# A nanobody against thymidylate kinase

The binder covers a largely helical face of thymidylate kinase, where aromatic and aliphatic side chains lie among acidic residues and lysines. All structures and outcomes here are computational predictions, judged at the binding interface and not measured.

Target sequence: MQGKFIVFEGIDKAGKRTQAKMLCSHLRKKGLNVIYTEEPSPKNEIGKFIKQWLSGKFEIESGEAITLLYAADRFEHLKREIEPALEKGTHVICDRYFYSTIAYESAIFGVSQEWIRKMHEKARKPDLVIFIDISPEISLARKRERPDDRLEKVELLKKVREAYLKLANEEKFFVLDGNRSKEEIFNDVKKILETLLMKR

Starting nanobody: QVQLQESGGGLVQAGGSLRLSCAASGSTVSILTMGWYRQAPGKQRELVAVIRPAMTVYADSVKGRFTISRDNAKNTVYLQMDSLRPEDTAVYYCNARRYPPSEEDYWGQGTQVTVSS

In silico complex, binder last:
């Protein structure tokens, strides 16, 4: 029996990493084989290159170029880590997937969401997507940033959040309120996973 | 390095119009977060307008009167200021930031806008 492919999505500081790691620990205590992973992948050179760009080491002028890099990292990540684990019956909990690319690169660079969907038509579909929803104001407060440009950052994150909410409706994500304690959110995560695991 | 050069400031009567220009070099305006800020005497610098590849943002005090735009071929950002009021009097600064954000903002030298009553 193949493992389940579980994706966490959300804007910055929504609590995705915390919940994904709590879920890994929970499933391991139940005797299941599970791995945590993330995108961009820290284990391949394309993902490392993207992380250098994210840290400000160099410029890339084309939103399409950045989008293609994320997709390239993702297909390597699928081939090298995600798909082999799933085939061995290991569950995969992934922090971000191509829904992040749709939401962020369209909001930041205006890259066509339809084009991003088409470039991922051969990407493995998750069995489950959990979207942890927070407001842009909560996200920025958790970052402890105090820039003169707070208004612009709020509006950008509003666009990203709106894209996620549209995806959640179209792709039938489970939507959780991220403005709660990590334990309260995790109780809902557990209930969702019980539903998935009981189905197969 | 990004360098910014503003122009287009001056003296104008209330109700009039001005267009500010910000010519950029060292990077392209099409991928930067470009903005206009202003500082009146004795006041803190405040955001006027920001343009990103896929959105624009305006301060409430200028909505409907000011328009930010860019011309990628000229690598220039504009602020069209219509229906000017005396309270719009300030030094206007062009600002650029990279995405992803870095510690470096880039600022122009400023251009004076004076609106007489």
């Amino acid at each position: 029996m193949q493992g389940k492919f579980i994706v966490f999505e959300g804007i910055d500081k929504a609590g995705k990493r915390t919940q994904a790691k709590m879920l890994c620990s929970h499933l391991r205590k139940k005797g299941l084989n599970v791995i945590y992973t993330e995108e961009p992948s820290p284990k391949n050179e394309i993902g490392k290159f993207i992380k250098q760009w994210l840290s400000g080491k160099f410029e890339i002028e084309s939103g399409e170029a950045i989008t293609l890099l994320y997709a390239a990292d993702r297909f390597e990540h699928l081939k090298r880590e995600i798909e082999p684990a799933l085939e061995k019956g290991t569950h995969v909990i992934c922090d971000r997937y191509f829904y992040s690319t749709i939401a962020y690169e369209s909001a930041i660079f205006g890259v066509s969401q339809e084009w991003i969907r088409k470039m991922h038509e051969k990407a493995r579909k998750p069995d489950l997507v959990i979207f942890i929803d927070i407001s842009p104001e909560i996200s920025l407060a958790r970052k402890r940033e105090r820039p003169d440009d707070r208004l612009e950052k709020v509006e950008l994150l509003k666009k990203v959040r709106e894209a996620y909410l549209k995806l959640a409706n179209e792709e039938k994500f489970f939507v959780l309120d991220g403005n709660r304690s990590k334990e309260e959110i995790f109780n809902d995560v557990k209930k969702i996973l019980e539903t998935l695991l009981m189905k197969r | 390095q990004v360098q910014l050069q503003e122009s287009g400031g001056g003296l104008v009567q209330a109700g009039g119009s001005l267009r500010l220009s910000c010519a950029a070099s060292g990077s392209t305006v099409s991928i930067l977060t470009m903005g206009w800020y202003r500082q009146a005497p004795g006041k803190q610098r405040e955001l006027v307008a920001v343009i990103r590849p896929a959105m624009t943002v305006y301060a409430d005090s200028v909505k409907g009167r000011f328009t930010i735009s860019r011309d990628n071929a000229k690598n220039t950002v504009y602020l069209q200021m219509d229906s000017l009021r005396p309270e719009d009097t300030a030094v206007y600064y062009c600002n650029a930031r990279r995405y992803p954000p870095s510690e470096e903002d880039y600022w122009g030298q400023g251009t004076q806008v004076t609106v007489s009553s």

Numbering runs sequentially along each chain, not by an antibody scheme. Each step makes replacements in the binder and is compared with the reference, the best design so far.

## The CDR loops at the target's helices

Step 1 is p.Thr28Asp/p.Arg52Met/p.Tyr99Phe. In the binder, Thr28 grazes target Glu61, Arg52 forms a salt bridge with target Glu152 and touches Leu156, and Tyr99 rests against target Trp53, Ile108 and Phe109. The variant ranks far lower, with no reliable binding pose. Losing the salt bridge may contribute, but the three effects cannot be separated.

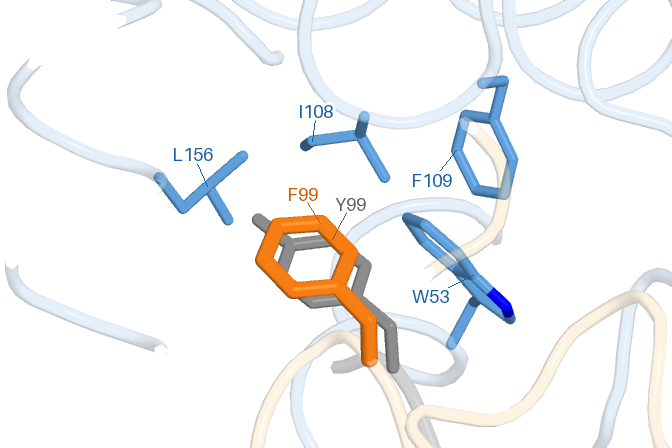
The p.Tyr99Phe site, with the old side chain gray, the new one orange, and target Trp53, Ile108, Phe109 and Leu156 blue. Only one of the repeated predictions is pictured each time, with dashes for its possible hydrogen bonds; the description keeps to bonds found in a majority of the models.

Step 2 tries p.Gly26His/p.Val57His/p.Pro100Tyr. Gly26 has no lasting contact, Val57 meets target Leu151 and Glu155, and Pro100 lies on target Trp53 and Leu54. Predicted affinity is much lower, and the complex cannot be modelled with confidence. Two compact nonpolar contacts change at once, and either could matter.

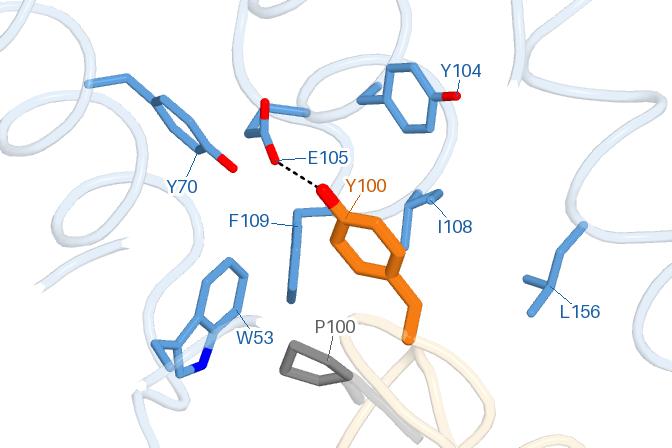
Binder p.Pro100Tyr near target Trp53, Ile108 and Phe109.

Step 3, p.Ser102Glu, alters a CDR3 serine with no steady partner. The result is a better predicted binder and becomes the reference. Glu102 lies near target Glu152, a like charge, which does not explain the gain. Contacts also shift elsewhere: framework Arg45 forms a salt bridge with target Asp148, while binder Leu47 leaves target Leu151. The benefit may therefore be indirect.

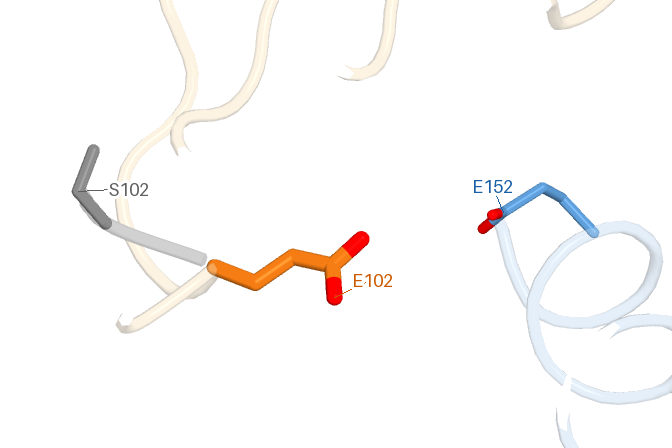
Binder p.Ser102Glu beside target Glu152.

In step 4, p.Arg52Ser/p.Arg98Tyr replaces arginines that form salt bridges with target Glu152 and Glu59, respectively. The design ranks far lower and has no dependable pose. This acidic surface probably favors at least one of those positive charges.

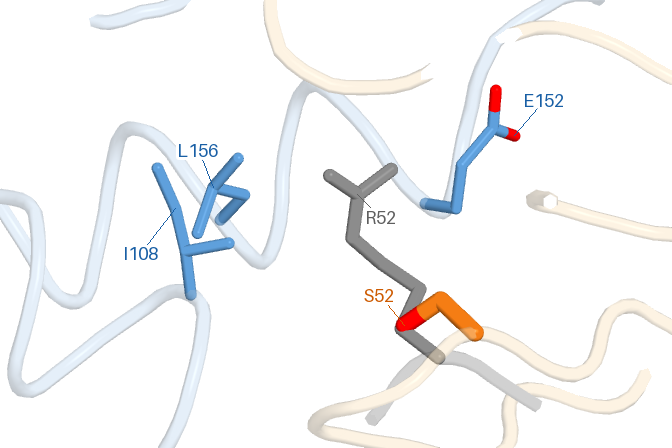
Binder p.Arg52Ser with target Ile108, Glu152 and Leu156.

## The edges of the interface

Step 5 is p.Val29Glu/p.Asp105His. Val29 in CDR1 has no stable contact, and Asp105 in CDR3 forms a salt bridge with target Arg146. Predicted affinity is higher, so both replacements are kept. Glu29 touches target Glu61 despite their like charges, and His105 only brushes target Arg146 and Asp149. Binder Leu32 and Pro53 now reach target Phe109, and this nonpolar contact may outweigh the lost bridge.

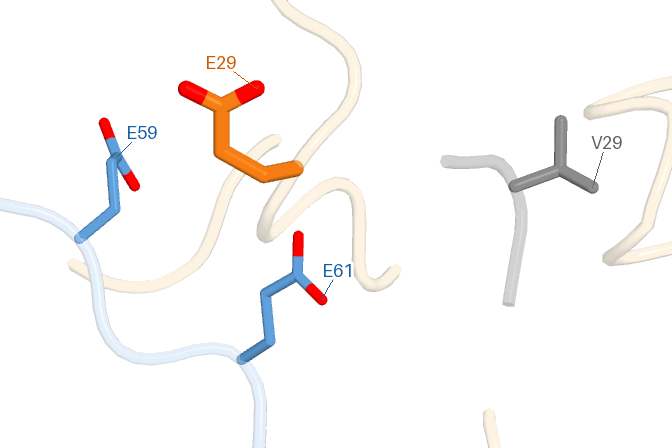
Binder p.Val29Glu near target Glu59 and Glu61, with the two designs superimposed.

Step 6, p.Glu102Pro/p.His105Arg, revisits CDR3. Glu102, still near target Glu152, now has a salt bridge to target Lys153, while His105 skims target Arg146 and Asp149. The variant ranks lower. Arg105 gains a bridge to target Asp149, but Pro102 holds no steady contact. The lost Lys153 pairing or a stiffer loop could be the cost.

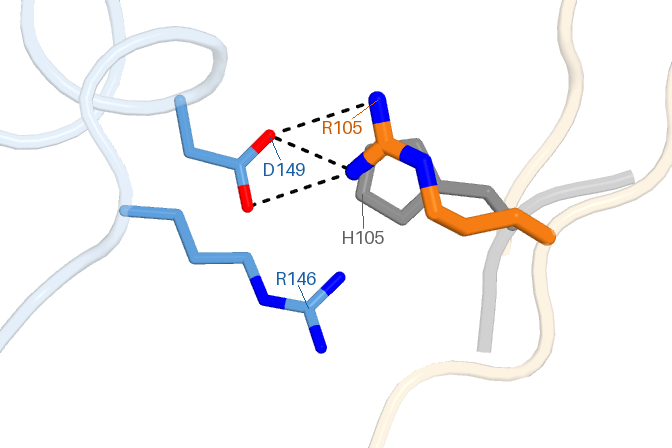
Binder p.His105Arg with target Arg146 and Asp149.

## CDR2 and its neighbors

Step 7 combines p.Ala54Leu/p.Tyr58Phe/p.Tyr99Phe. Ala54 lightly touches target Ser106, Ala107, Gly110 and Lys159. Tyr58 grazes target Leu151, and Tyr99 sits on target Trp53, Ile108 and Phe109. This is a far poorer predicted binder, whose placement is uncertain. Leucine may crowd the alanine's site, though either missing hydroxyl could also matter.

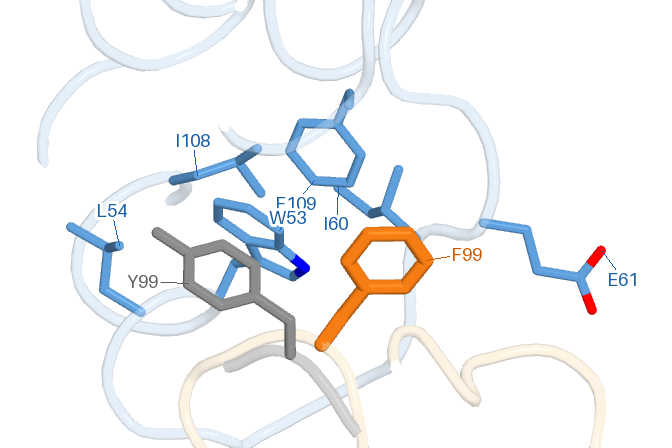
Binder p.Tyr99Phe among target Trp53, Ile108 and Phe109, with the two designs superimposed.

Step 8 is p.Thr33Ile/p.Met55Leu/p.Thr56Ile. Thr33 just reaches target Glu152, Met55 lies along target Glu155, Leu156 and Lys159, and Thr56 has no regular partner. The design ranks higher and becomes the reference. All three positions keep much the same contacts, while binder Leu47 regains target Leu151 and binder Glu29 no longer rests on target Glu61. Leucine plausibly suits the carbon-rich parts of this helix, but no single replacement can be credited.

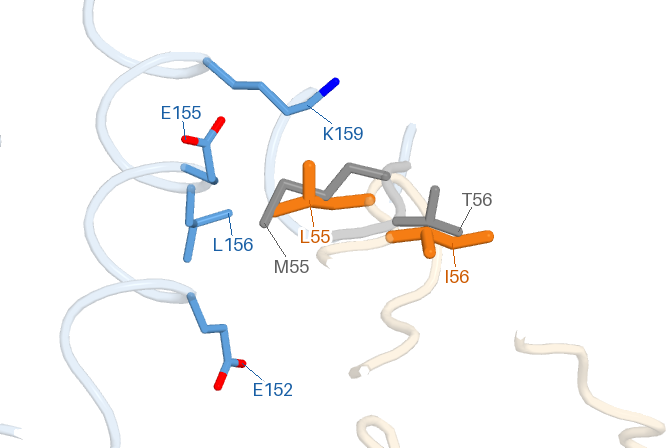
Binder p.Met55Leu/p.Thr56Ile beside target Glu152, Glu155, Leu156 and Lys159.

## CDR1 at the acidic loop

Step 9 makes p.Ser30Gly/p.Glu103Asp. Ser30 touches and hydrogen-bonds to target Glu59, whereas Glu103 has no steady contact. Predicted affinity is higher, and both are carried forward. Gly30 makes a backbone hydrogen bond to target Glu61, and Asp103 remains unpaired. Binder Leu32 gains contact with target Glu61, and binder Ala54 with target Phe109. Glycine's flexibility may let CDR1 settle closer, although its effect is not isolated.

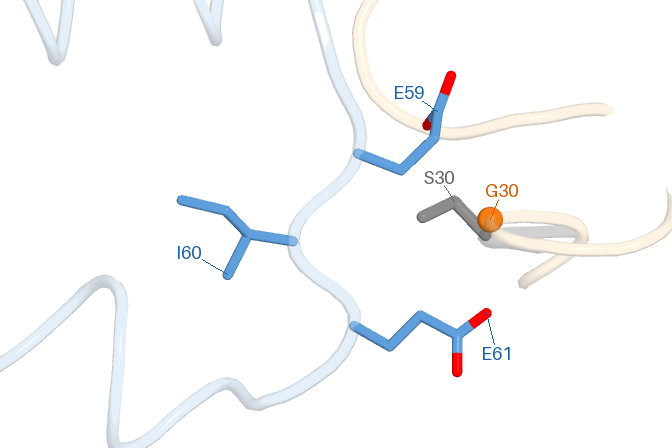
Binder p.Ser30Gly beside target Glu59, Ile60 and Glu61.

## Around the aromatic patch

In step 10, p.Tyr99Lys/p.Pro100Tyr changes the tyrosine on target Trp53, Ile108 and Phe109 and the proline on target Trp53 and Leu54. The variant is a poorer predicted binder. Tyr100 keeps the proline's partners, but Lys99 retains only target Ile108. A flexible, charged chain probably covers this patch less well than the tyrosine ring.

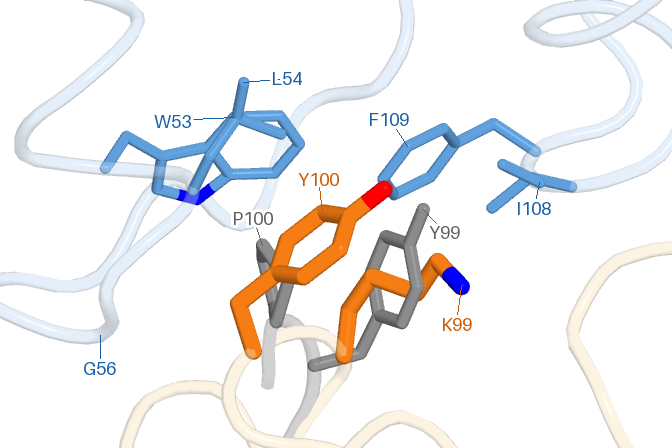
Binder p.Tyr99Lys/p.Pro100Tyr with target Trp53, Leu54, Ile108 and Phe109.

Step 11 is p.Ala54Gly/p.Tyr99His/p.Pro101Ala. Ala54 touches target Phe109 and makes a backbone hydrogen bond to target Lys159, Tyr99 covers the aromatic patch, and Pro101 meets target Ser55. The design ranks far lower. His99 keeps the tyrosine's partners and Gly54 keeps the hydrogen bond, but Gly54 loses target Phe109 and Ala101 loses target Ser55. Less nonpolar surface and looser loops are plausible causes.

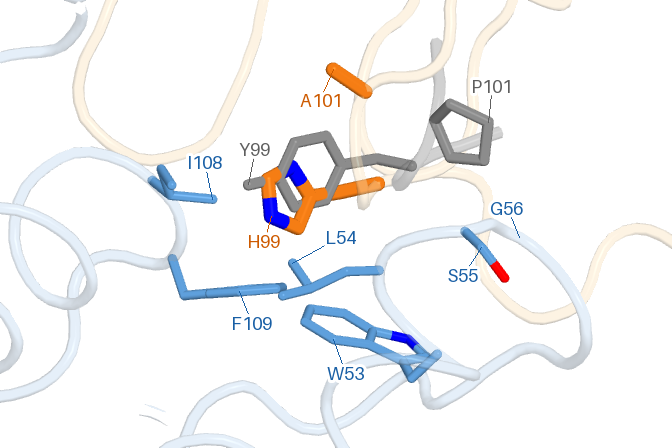
Binder p.Tyr99His/p.Pro101Ala with target Trp53, Ser55, Ile108 and Phe109.

Step 12, p.Gly30Ser/p.Ala54Val, changes residues whose backbones bond to target Glu61 and Lys159, respectively. Ala54 also touches target Phe109. Predicted affinity is much lower. Ser30 returns to target Glu59, while Val54 meets target Gly110 and loses both of the alanine's contacts. A branched side chain may fit badly here, though undoing Gly30 could share the blame.

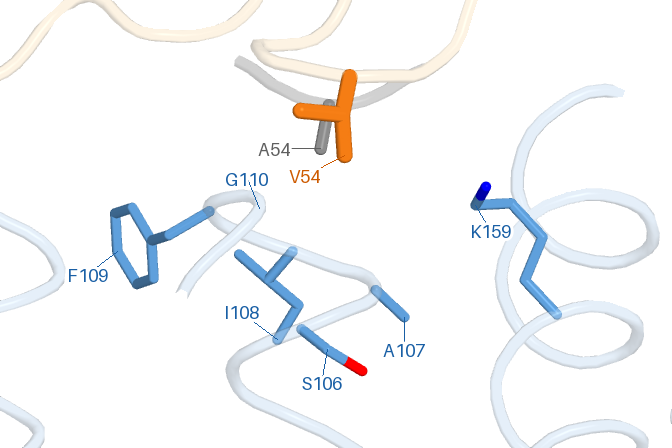
Binder p.Ala54Val with target Phe109, Gly110 and Lys159.

Step 13 tests p.Tyr99Gly alone, at the contact with target Trp53, Ile108 and Phe109. It gives a far poorer predicted binder with no trustworthy pose. Glycine leaves nothing to cover the patch and may also loosen CDR3, which suggests that the tyrosine is an anchor.

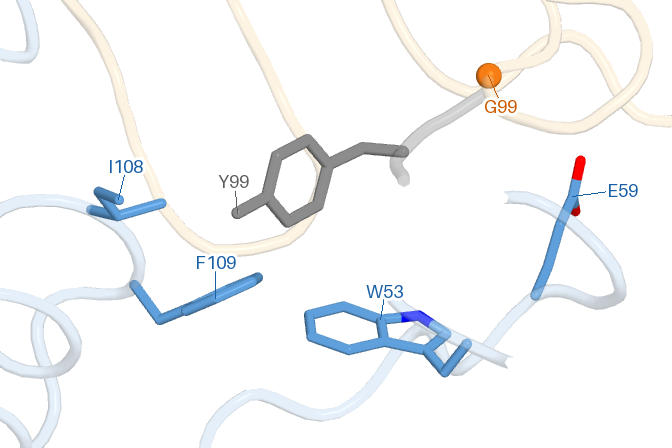
Binder p.Tyr99Gly with target Trp53, Ile108 and Phe109.

## CDR2 and the adjoining loops

Step 14 is p.Val57Phe, at a valine resting on target Leu151, Glu152 and Glu155. The variant ranks lower. Phe57 keeps those partners, but binder Arg52 shifts its packing from target Glu152 to Leu156. The larger ring may displace its neighbors, a cost apparently not offset by a new backbone hydrogen bond between binder Ala54 and target Ile108.

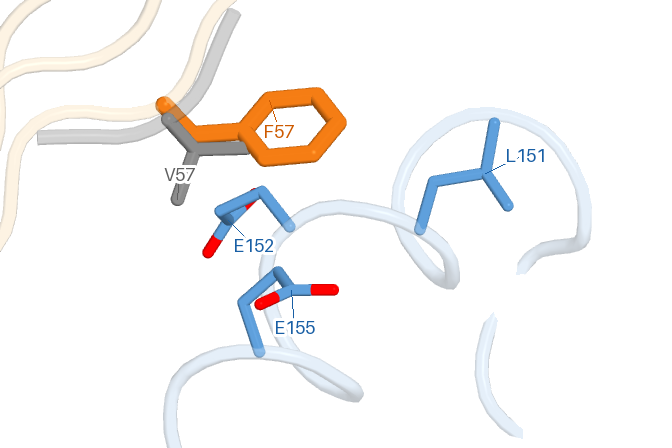
Binder p.Val57Phe against target Leu151, Glu152 and Glu155.

Step 15 pairs p.Ala54Glu/p.Pro100Met. Ala54 contacts target Phe109 and Lys159, and Pro100 contacts target Trp53 and Leu54. Predicted affinity is far lower. Both new residues keep these contacts, and Glu54 adds target Gly110, yet binder Leu32 loses target Phe109 and binder Pro101 loses target Ser55. A charge in a tight site, or the loss of proline's rigidity, may unsettle the loops.

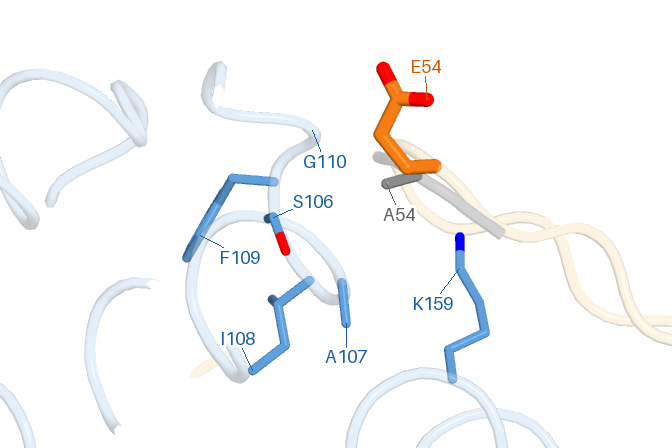
Binder p.Ala54Glu with target Phe109, Gly110 and Lys159.

Step 16 is p.Leu32Arg/p.Pro53Arg. Leu32 lies against target Glu61 and Phe109, and Pro53 brushes target Ile108 and Phe109. The design ranks far lower, and its pose is unresolved. Two long, charged side chains probably suit this nonpolar spot poorly, despite the nearby glutamates.

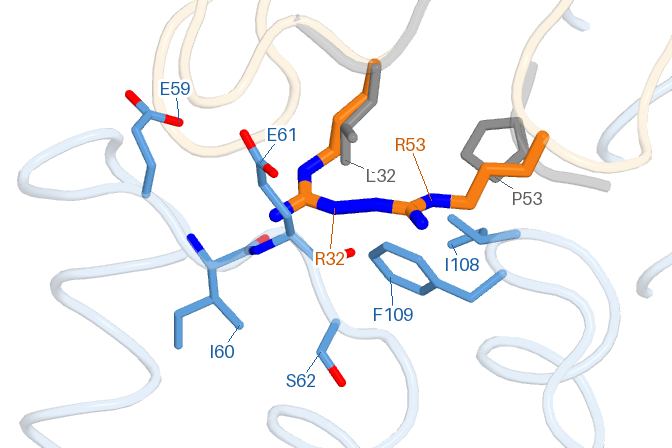
Binder p.Leu32Arg/p.Pro53Arg near target Glu61, Ile108 and Phe109, with the two designs superimposed.

## What the target wants

The best design is the reference from step 9, carrying p.Val29Glu/p.Ser30Gly/p.Thr33Ile/p.Met55Leu/p.Thr56Ile/p.Ser102Glu/p.Glu103Asp/p.Asp105His. It ranks far higher than the start, and its interface is predicted with confidence.

Final nanobody: QVQLQESGGGLVQAGGSLRLSCAASGSTEGILIMGWYRQAPGKQRELVAVIRPALIVYADSVKGRFTISRDNAKNTVYLQMDSLRPEDTAVYYCNARRYPPEDEHYWGQGTQVTVSS

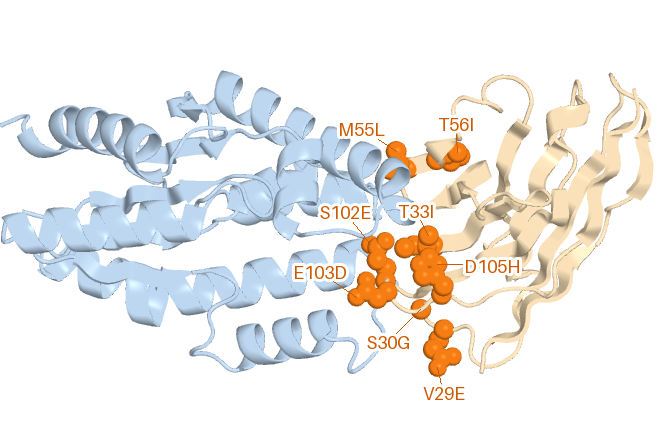
The final complex, with the target pale blue, the binder pale orange and the side chains that differ from the start as orange spheres.

The predictions favor nonpolar cover for target Trp53, Leu54, Ile108 and Phe109, supplied by binder Tyr99, Pro100, Leu32 and Ala54. They favor aliphatic residues along the target helix from Leu151 to Leu156, namely binder Leu47, Val50, Leu55 and Val57. Positive charge meets the acids, with binder Arg52 and Arg97 at target Glu152 and binder Arg98 at target Glu59. The backbones of binder Gly30 and Ala54 bond to target Glu61 and Lys159. Binder Glu102 is also favored, for reasons its contacts leave unclear.

The clearest things to avoid are stripping the side chain from binder Tyr99 and putting a bulky ring at binder position 57, since each ranks lower on its own. Combined replacements also argue, less directly, against changing binder Ala54, Arg52 or the CDR3 prolines, and against placing charges over the aromatic patch.